The target is a bacterial peptidyl-prolyl cis-trans isomerase.

Target sequence: MDKIKKHTLVSMLIKLEDEEGNIIDDSEELMYLHGGYNQIFKKIEDELEGKKAGDTFHVVLTPTEAYGEYDEALHVKELLEDLPEDITVGTELDGEEEGIVYVVESIDEEYATLNANHELAGIALIASGKILEIEQLSDEAAQELLEAEHQH

Starting minibinder sequence: DEEEEIERLREEYRELQRMLREAVREFQESGGEDEEARWMIRFLISLMEEYRRIFREWNRENGQHWLPILR

The two are predicted to dock like this:
């Protein structure tokens, strides 16, 4: 029976809850390539190393280990005249820093409030579930997957 | 309605994942020489990324969250 290791293609059922047991999402079959490629949270990947199909898992993640701490500096108020004329609530705007995307939260007569925090920033998570299938890939097959996903 | 539409897209995405597993298996069994399987892998990943974009937009608009994918 194969065990999860570098270049294992893993399919699993996964549920996310907060620390109070409220379900955040529980409908997800997820497929990822194991090997330190950051396709799932590192702490979850570390827990799955060496497990087999049929095994279950339960991982507690601090906000830092998940979607990050809430950062008030990413919640800003901007003059409408400095923003595109056609924005609405939900519009995505690129920040000055690459990889930071603000979402328009609210708009009033003079200002828009923008937020680049993930909706789950500041929330500790409990990830639990079951490994459905695993398949060990050759290095070549794994590389093909990685190259297809690394588009610039 | 919109909820029925998004659930259909999620079912399609799950099928895309199954198809990707099969294409990868075919590519691997050929020793990396099945060019049709290679094309299928690239096509499916590109299509799945489009689905993920739609899901992220839906989640944001509806206050919902789907599983973590870090890249």

All structures and binding effects described here are computed predictions, and none is an experimental measurement.

## Design 1: R14V + I69Y

The binder's Arg14, on helix 1, only grazes target Glu29, while Ile69, in its tail loop, rests against target Leu30. The predicted verdict on R14V + I69Y is essentially unchanged binding, so the starting design remains the parent. Val14 settles against target Glu29, but Tyr69 finds no lasting partner. Either both contacts are minor or the gain offsets the loss.

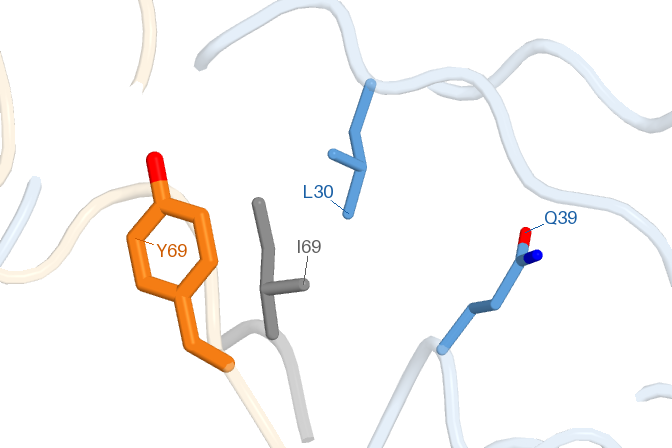
I69Y beside target Leu30 and Gln39, with the old side chain in gray, the new one in orange and target residues in blue. Here and below, any dashes link polar atoms that lie close in one sampled model; the description keeps to bonds found in a majority of the models.

## Design 2: Q17L + F27Y

On binder helix 1, Gln17 lies against target Met31 and hydrogen-bonds to its backbone, and Phe27 covers target Glu140, Ala141 and Glu144. When Q17L + F27Y is introduced into the parent, predicted binding holds roughly steady, and neither change is kept. Leu17 cannot make the side-chain hydrogen bond but touches target Glu29 and Met31, so packing may compensate. Tyr27 covers the same patch as phenylalanine, and its hydroxyl brings no evident benefit.

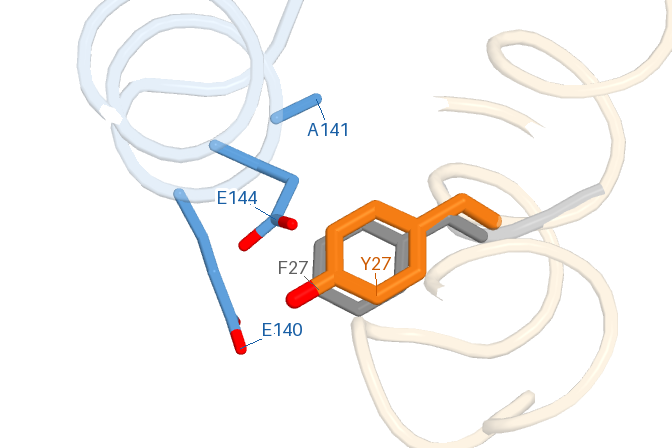
F27Y with target Glu140, Ala141 and Glu144.

## Design 3: R25M + I45F

The binder's Arg25 forms a salt bridge with target Glu135, and Ile45, on helix 2, sits against target Leu145, Ala148 and Glu149. The R25M + I45F variant is predicted to bind much like the parent, which stays. Met25 still touches target Glu135 without the charge pairing, and Phe45 keeps target Ala148 and Glu149 but loses Leu145. The salt bridge seems dispensable, and the larger ring makes no additional contact.

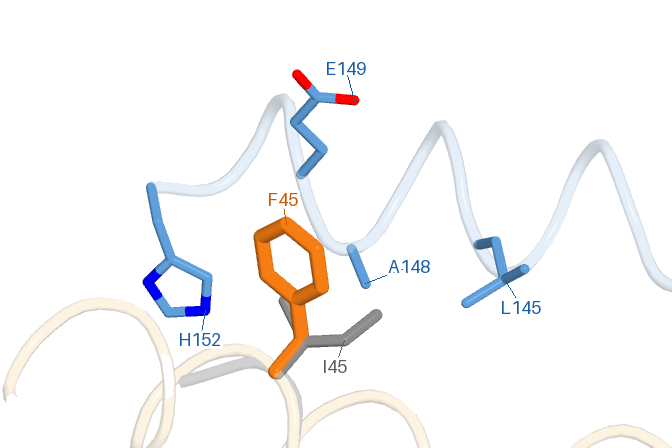
I45F with target Leu145, Ala148, Glu149 and His152.

## Design 4: W39F + F43L

Trp39 and Phe43 lie on binder helix 2, and neither touches the target consistently. The computed verdict on W39F + F43L is about the same binding, and the parent stands. The smaller replacements also stay clear of the target, which probably explains why shrinking them matters so little.

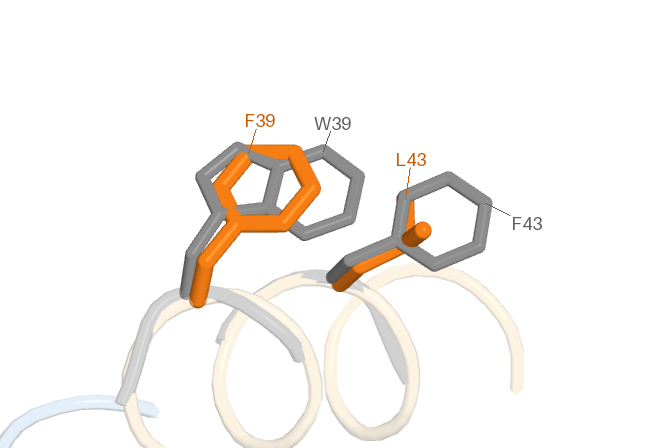
W39F + F43L, with no target residue near enough to be drawn.

## Design 5: Q28L + Q64Y

Near the end of binder helix 1, Gln28 hydrogen-bonds to the backbone of target Gln136 and Ser138 and nestles against Leu137 and Ser138. The binder's Gln64, in the tail, just brushes target Glu119. With Q28L + Q64Y in the parent, predicted binding declines, and the pair is dropped.

Leu28 touches target Leu137, Ser138 and Ala141 but has no amide to bond with the backbone, and Tyr64 makes no stable contact. The binder's Leu20 and Val24 also slip off target Leu145. Losing the glutamine's hydrogen bonds is a plausible cause, although the two changes are not separated.

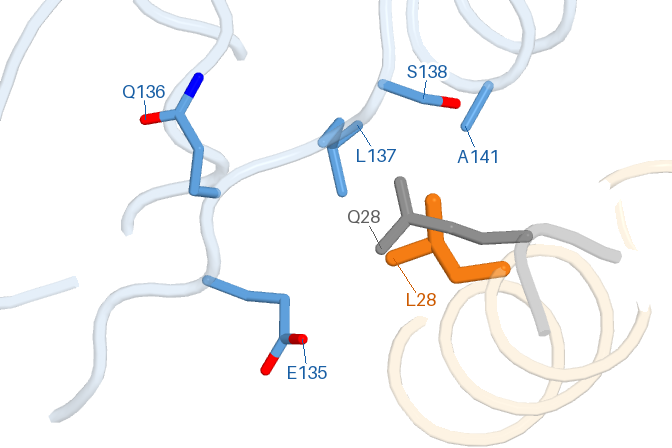
Q28L with target Gln136, Leu137, Ser138 and Ala141.

## Design 6: Q28R + H65L

The binder's Gln28 bonds to the target backbone at Gln136 and Ser138. His65, in its tail, touches target Ile24, Glu119 and Leu120 and hydrogen-bonds to Glu119. The Q28R + H65L variant is a far weaker predicted binder than the parent and is discarded. No reliable bound arrangement emerges, so there are no new contacts to read. Arginine is longer than glutamine and lacks its hydrogen-bond acceptor, so it may fit poorly, but Leu65 could contribute too.

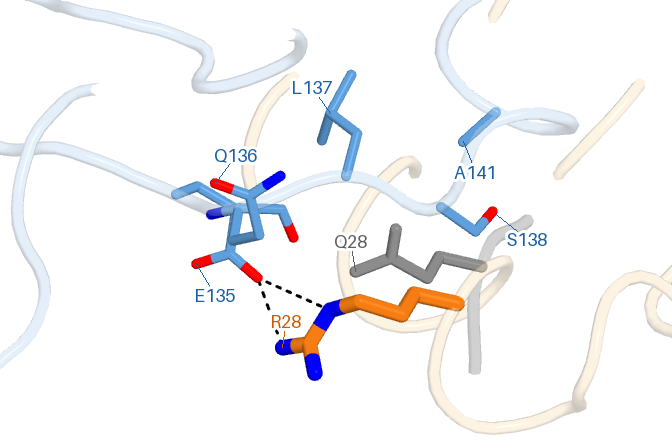
Q28R with target Gln136, Leu137, Ser138 and Ala141.

## Design 7: L20I + I45L

The binder's Leu20 contacts target Met31 and Leu145, and its Ile45 contacts target Leu145, Ala148 and Glu149. The modelled verdict on L20I + I45L is little change in binding, and neither is adopted. Ile20 retains only target Met31, while Leu45 retains target Leu145 and Ala148. Both swaps preserve size and hydrophobicity, which may be enough here.

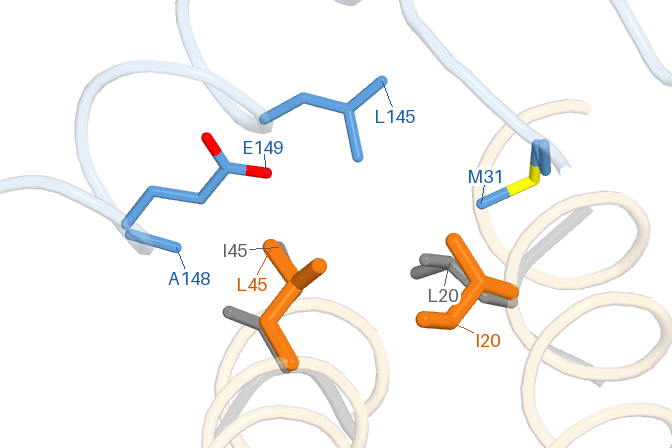
L20I + I45L with target Met31, Leu145, Ala148 and Glu149.

## Design 8: M48Y + L67E

Met48, on binder helix 2, has no persistent target contact, whereas Leu67 in the tail lies against target Leu16 and Glu28. Once M48Y + L67E enters the parent, binding is predicted to fall, so the pair is set aside.

Tyr48 hydrogen-bonds to the backbone of target Met31, while the binder's Gln17 loses its own bond there. Glu67 gives up the leucine's packing and makes only a backbone hydrogen bond to target Asp25. A negative charge near target Asp25 and Glu28 is probably unfavorable, though Tyr48 may share the responsibility.

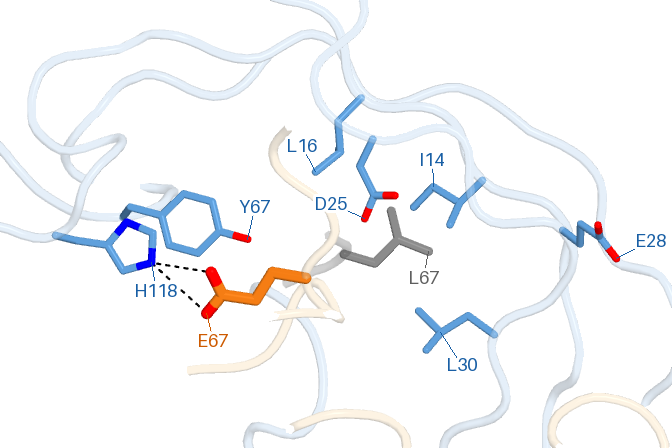
L67E with target Leu16, Asp25, Glu28 and Leu30 among its neighbors.

## Design 9: R10W + R21K

On binder helix 1, Arg10 pairs with target Glu28. Arg21 hydrogen-bonds to target Ser11, leans on Met31 and forms a salt bridge with Glu133. The R10W + R21K variant is computed to be about level with the parent and is not kept. Trp10 trades its salt bridge for contact with target Ser27. Lys21 preserves the arginine's partners and adds target Glu29, as might be expected of another long, positive side chain.

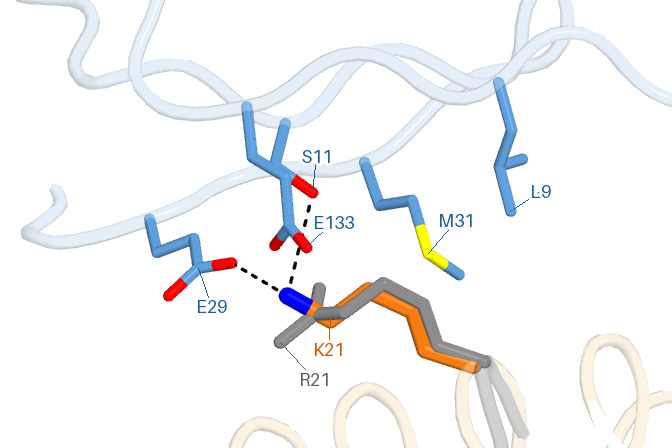
R21K with target Ser11, Glu29, Met31 and Glu133.

## Design 10: Q17Y + Q28R

Both binder glutamines hydrogen-bond to the target backbone, Gln17 at Met31 and Gln28 at Gln136 and Ser138. The predicted verdict on Q17Y + Q28R is sharply reduced binding, and the parent is retained. The binder cannot be placed on the target with any certainty. Design 6 shares both Q28R and this outcome, which points toward Arg28, although the effect of the bulky Tyr17 remains unknown.

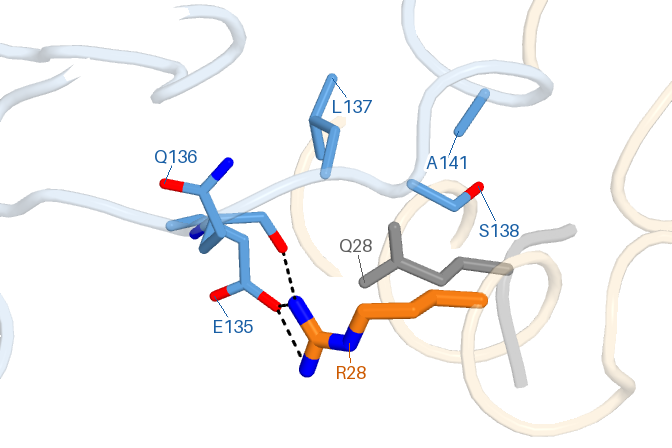
Q28R alongside the target stretch from Glu135 to Ser138, and Ala141.

## Design 11: H65V + P68A

In the binder's tail, His65 touches target Ile24 and Leu120 and bonds to Glu119, while Pro68 rests on target Tyr67. When the parent receives H65V + P68A, modelled binding stays about the same, and neither change goes forward. Val65 keeps target Ile24 and Leu120, suggesting that the histidine's hydrogen bond is optional. Ala68 still touches target Tyr67 and adds a backbone hydrogen bond to it.

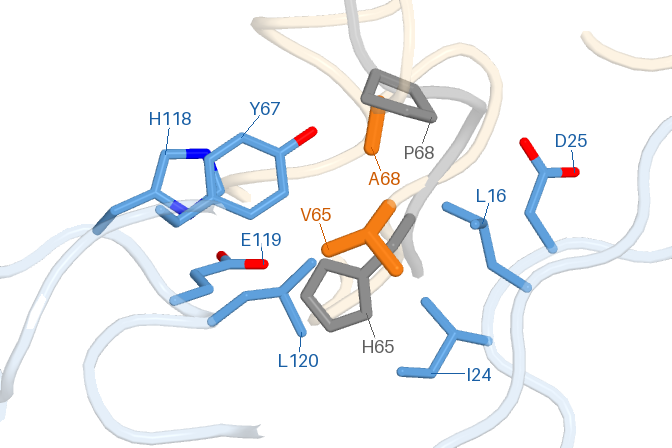
H65V + P68A with target Ile24, Tyr67, Glu119 and Leu120 among their neighbors.

## Design 12: G31H + R60K

Gly31, in the loop between the binder's helices, skims target Glu140. Arg60, on helix 2, pairs with target Glu92 and touches Val103. The G31H + R60K variant is predicted to bind about as well as the parent, which remains in place. His31 is just as peripheral as the glycine. Lys60 loses target Val103 but keeps the salt bridge, so either positive side chain seems to serve.

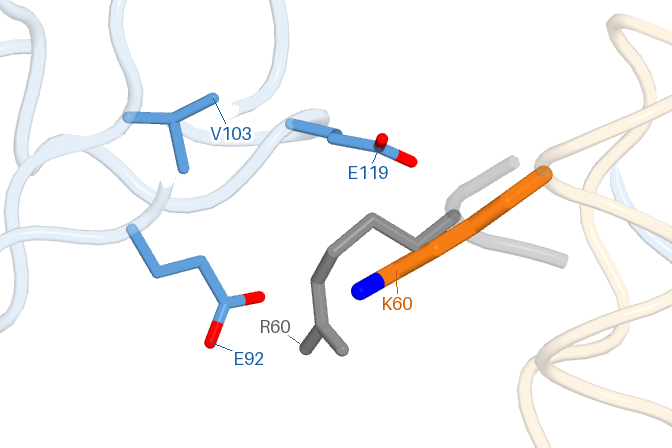
R60K with target Glu92, Val103 and Glu119.

## Design 13: I45V + W66I

The binder's Ile45 sits against target Leu145, Ala148 and Glu149, and Trp66 in its tail lies on target Asp25. The computed verdict on I45V + W66I is improved binding, and this design becomes the parent.

Val45 keeps target Ala148 and Glu149, while Ile66 hardly reaches target Asp25. Elsewhere, the binder's Ile41 gains target Leu145 as Val24 loses it, and Pro68 gains target Asp25. Smaller side chains may let the helix and tail settle better, but the contacts do not clearly explain the gain or assign it to either change.

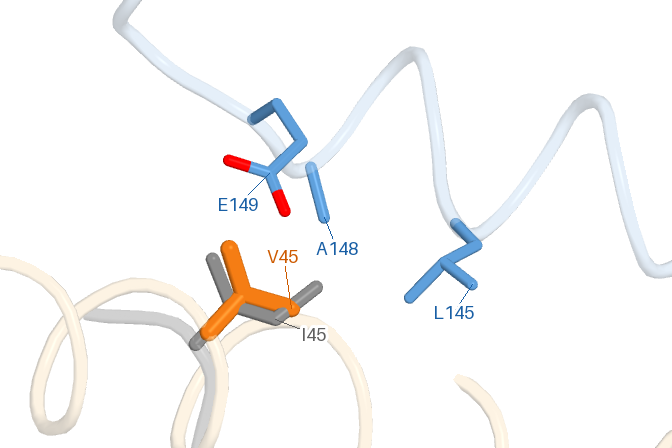
I45V with target Leu145, Ala148 and Glu149.

## Design 14: Q28I + L67H

In the new parent, binder Gln28 hydrogen-bonds to target Gln136 and Ser138 and touches Leu137 and Ala141. Binder Leu67 rests on target Glu28 and makes a backbone hydrogen bond to Asp25. Adding Q28I + L67H lowers predicted binding, so the parent is unchanged.

Ile28 touches target Leu137 and Ala141 without any hydrogen bonds. His67 keeps the backbone bond but loses its packing, and the binder's Gln17 loses its bonds to the target backbone. As in design 5, hydrophobic contact seems a poor substitute for the Gln28 amide, though His67 may also carry a cost.

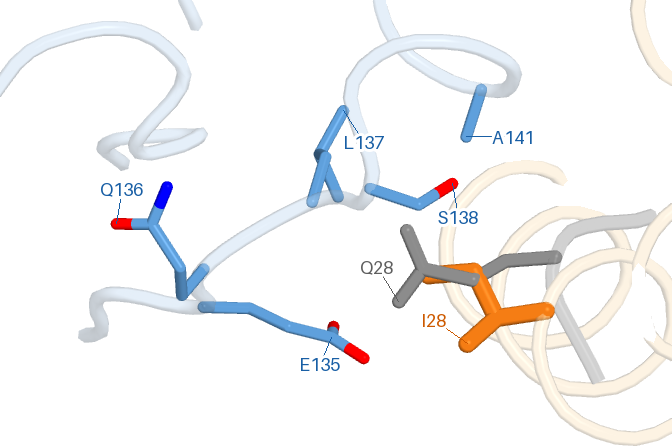
Q28I with target Gln136, Leu137, Ser138 and Ala141.

## Design 15: Q17D + G31D

The binder's Gln17 now bonds to the backbone of target Glu29 and Met31 and lies against Met31, while its Gly31 barely reaches target Glu140. The Q17D + G31D variant is predicted to bind far more weakly than the parent and is dropped.

Asp17 hydrogen-bonds to target Ser11 instead, Asp31 has no lasting contact, and the binder's Gln28 loses its bond to target Gln136. Leucine at 17 and histidine at 31 were tolerated earlier, so lost hydrogen bonds or added bulk alone are unconvincing explanations. Repulsion is more likely, since each aspartate lands near a target glutamate.

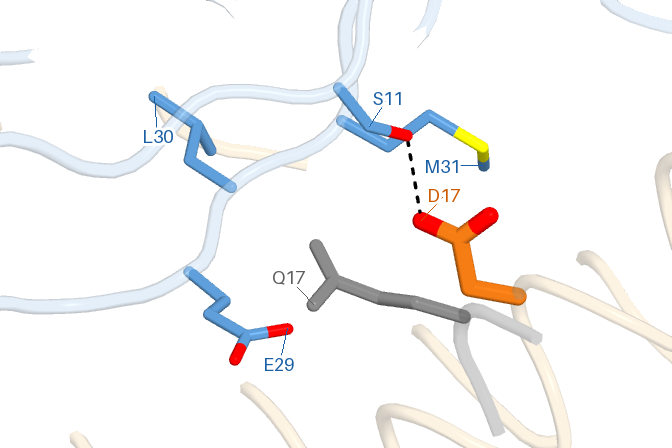
Q17D with target Ser11, Glu29, Leu30 and Met31.

## Design 16: F27H + H65M

The binder's Phe27 spans target Glu140, Ala141 and Glu144, and its His65 touches target Ile24, Glu119 and Leu120. The modelled verdict on F27H + H65M is roughly unchanged binding, and the parent stays. His27 retains only target Glu144, so the full phenylalanine footprint may not be needed. Met65 holds target Ile24 and Leu120, as valine did, and adds a backbone-to-backbone hydrogen bond with Ile24.

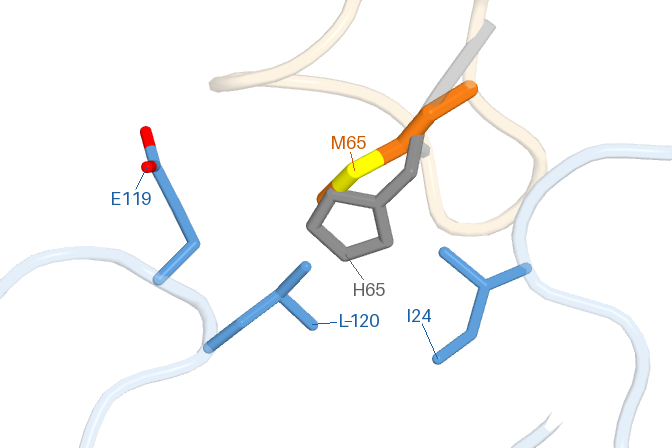
H65M with target Ile24, Glu119 and Leu120.

## Design 17: E49K + E61R

On binder helix 2, Glu49 sits close to the like-charged target Glu149, and Glu61 has no regular target contact. When E49K + E61R is introduced, predicted binding improves, and this design takes over as the parent.

Lys49 lies against target Glu149 and hydrogen-bonds to the backbone of target Glu149 and Gln151. Arg61 only brushes target Gly90 and Glu92. Replacing a repulsion with hydrogen bonds is the most visible explanation, but both changes make the binder more positive toward an acidic surface, and both may help.

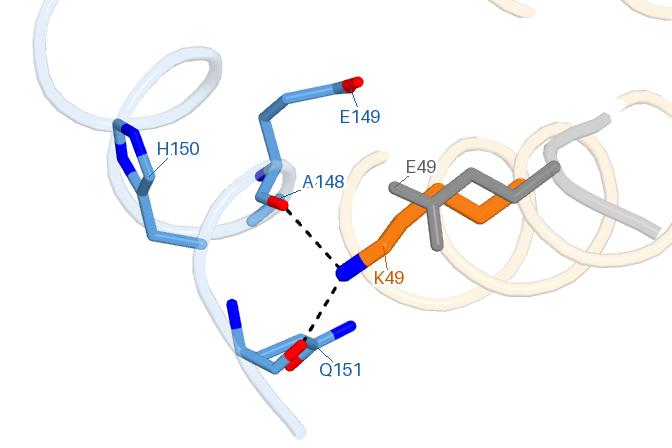
E49K with target Ala148, Glu149, His150 and Gln151.

## Design 18: E57S + N59S

Late in binder helix 2, Glu57 grazes target Glu92 and Asn59 grazes target Glu119. The E57S + N59S variant is computed to be much the same as the parent in binding, and is not adopted. Ser57 hydrogen-bonds to target Glu92, Ser59 remains marginal, and the binder's Arg56 gains a salt bridge with target Glu119. These additions may count for little because water competes for exposed polar groups.

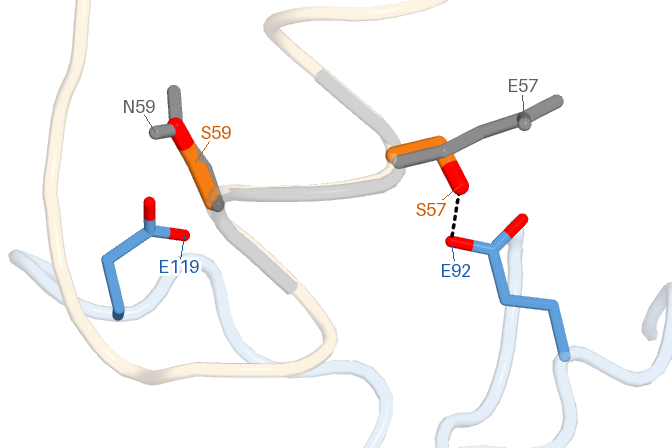
E57S + N59S with target Glu92 and Glu119.

## Design 19: R21M + Q64V

The binder's Arg21 bonds to target Ser11, lies on Met31 and pairs with Glu133, while its Gln64 scarcely touches target Glu119. The predicted verdict on R21M + Q64V is similar binding, so neither change is kept. Met21 exchanges the polar interactions for packing against target Leu9, Met31 and Glu135, and Val64 stays peripheral. Arginine, lysine and methionine all reach target Met31, so a long side chain may matter more than charge at position 21.

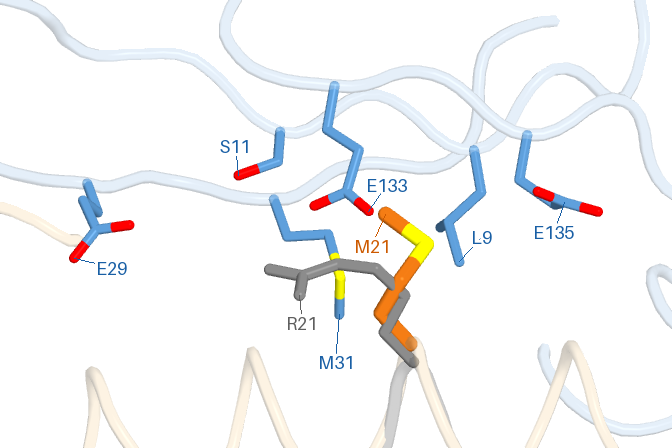
R21M with target Leu9, Ser11, Met31, Glu133 and Glu135.

## The best design and what the target wants

The best design is design 17, which carries I45V + E49K + W66I + E61R and is predicted to bind far better than the starting minibinder, with a confidently modelled interface.

Final sequence: DEEEEIERLREEYRELQRMLREAVREFQESGGEDEEARWMIRFLVSLMKEYRRIFREWNRRNGQHILPILR

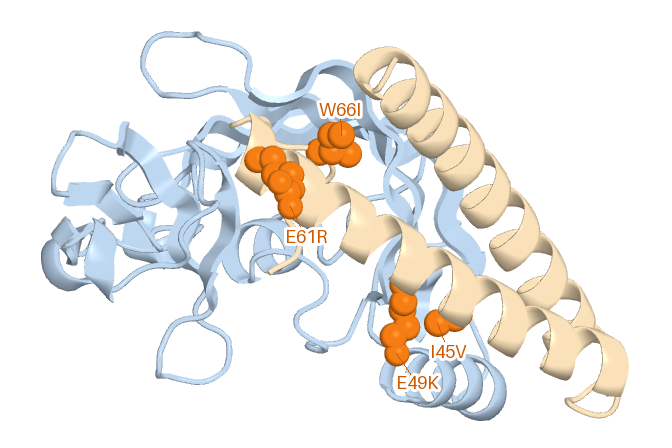
The final complex, with the target in pale blue, the binder in pale orange and side chains that differ from the start as orange spheres.

The predictions favor keeping glutamine at binder position 28, where it bonds to the backbone of target Gln136 and Ser138. Every design replacing it fares worse, especially with arginine, although each carries a second change. Nearby, hydrophobic binder residues at 20, 24 and 45 cover target Met31, Leu137, Leu145 and Ala148, with valine at 45 in the best design. Position 27 accepts several aromatic rings, 17 takes glutamine or leucine, and 21 accommodates a long side chain.

Around this core, the predictions favor positive charge facing the target's acidic residues: binder Lys49 by target Glu149, arginine or lysine at 60 by target Glu92, and the untested Arg38 and Arg42 by target Glu144. Individual salt bridges from binder positions 10, 21 and 25 appear replaceable. In the binder's tail, histidine, valine or methionine at 65 can cover target Ile24 and Leu120, tryptophan is unnecessary at 66, and leucine is the safest choice at 67.

Above all, the predictions argue against disturbing binder Gln28 and against acidic side chains near the target's own, as at binder positions 17, 31, 49 and 67.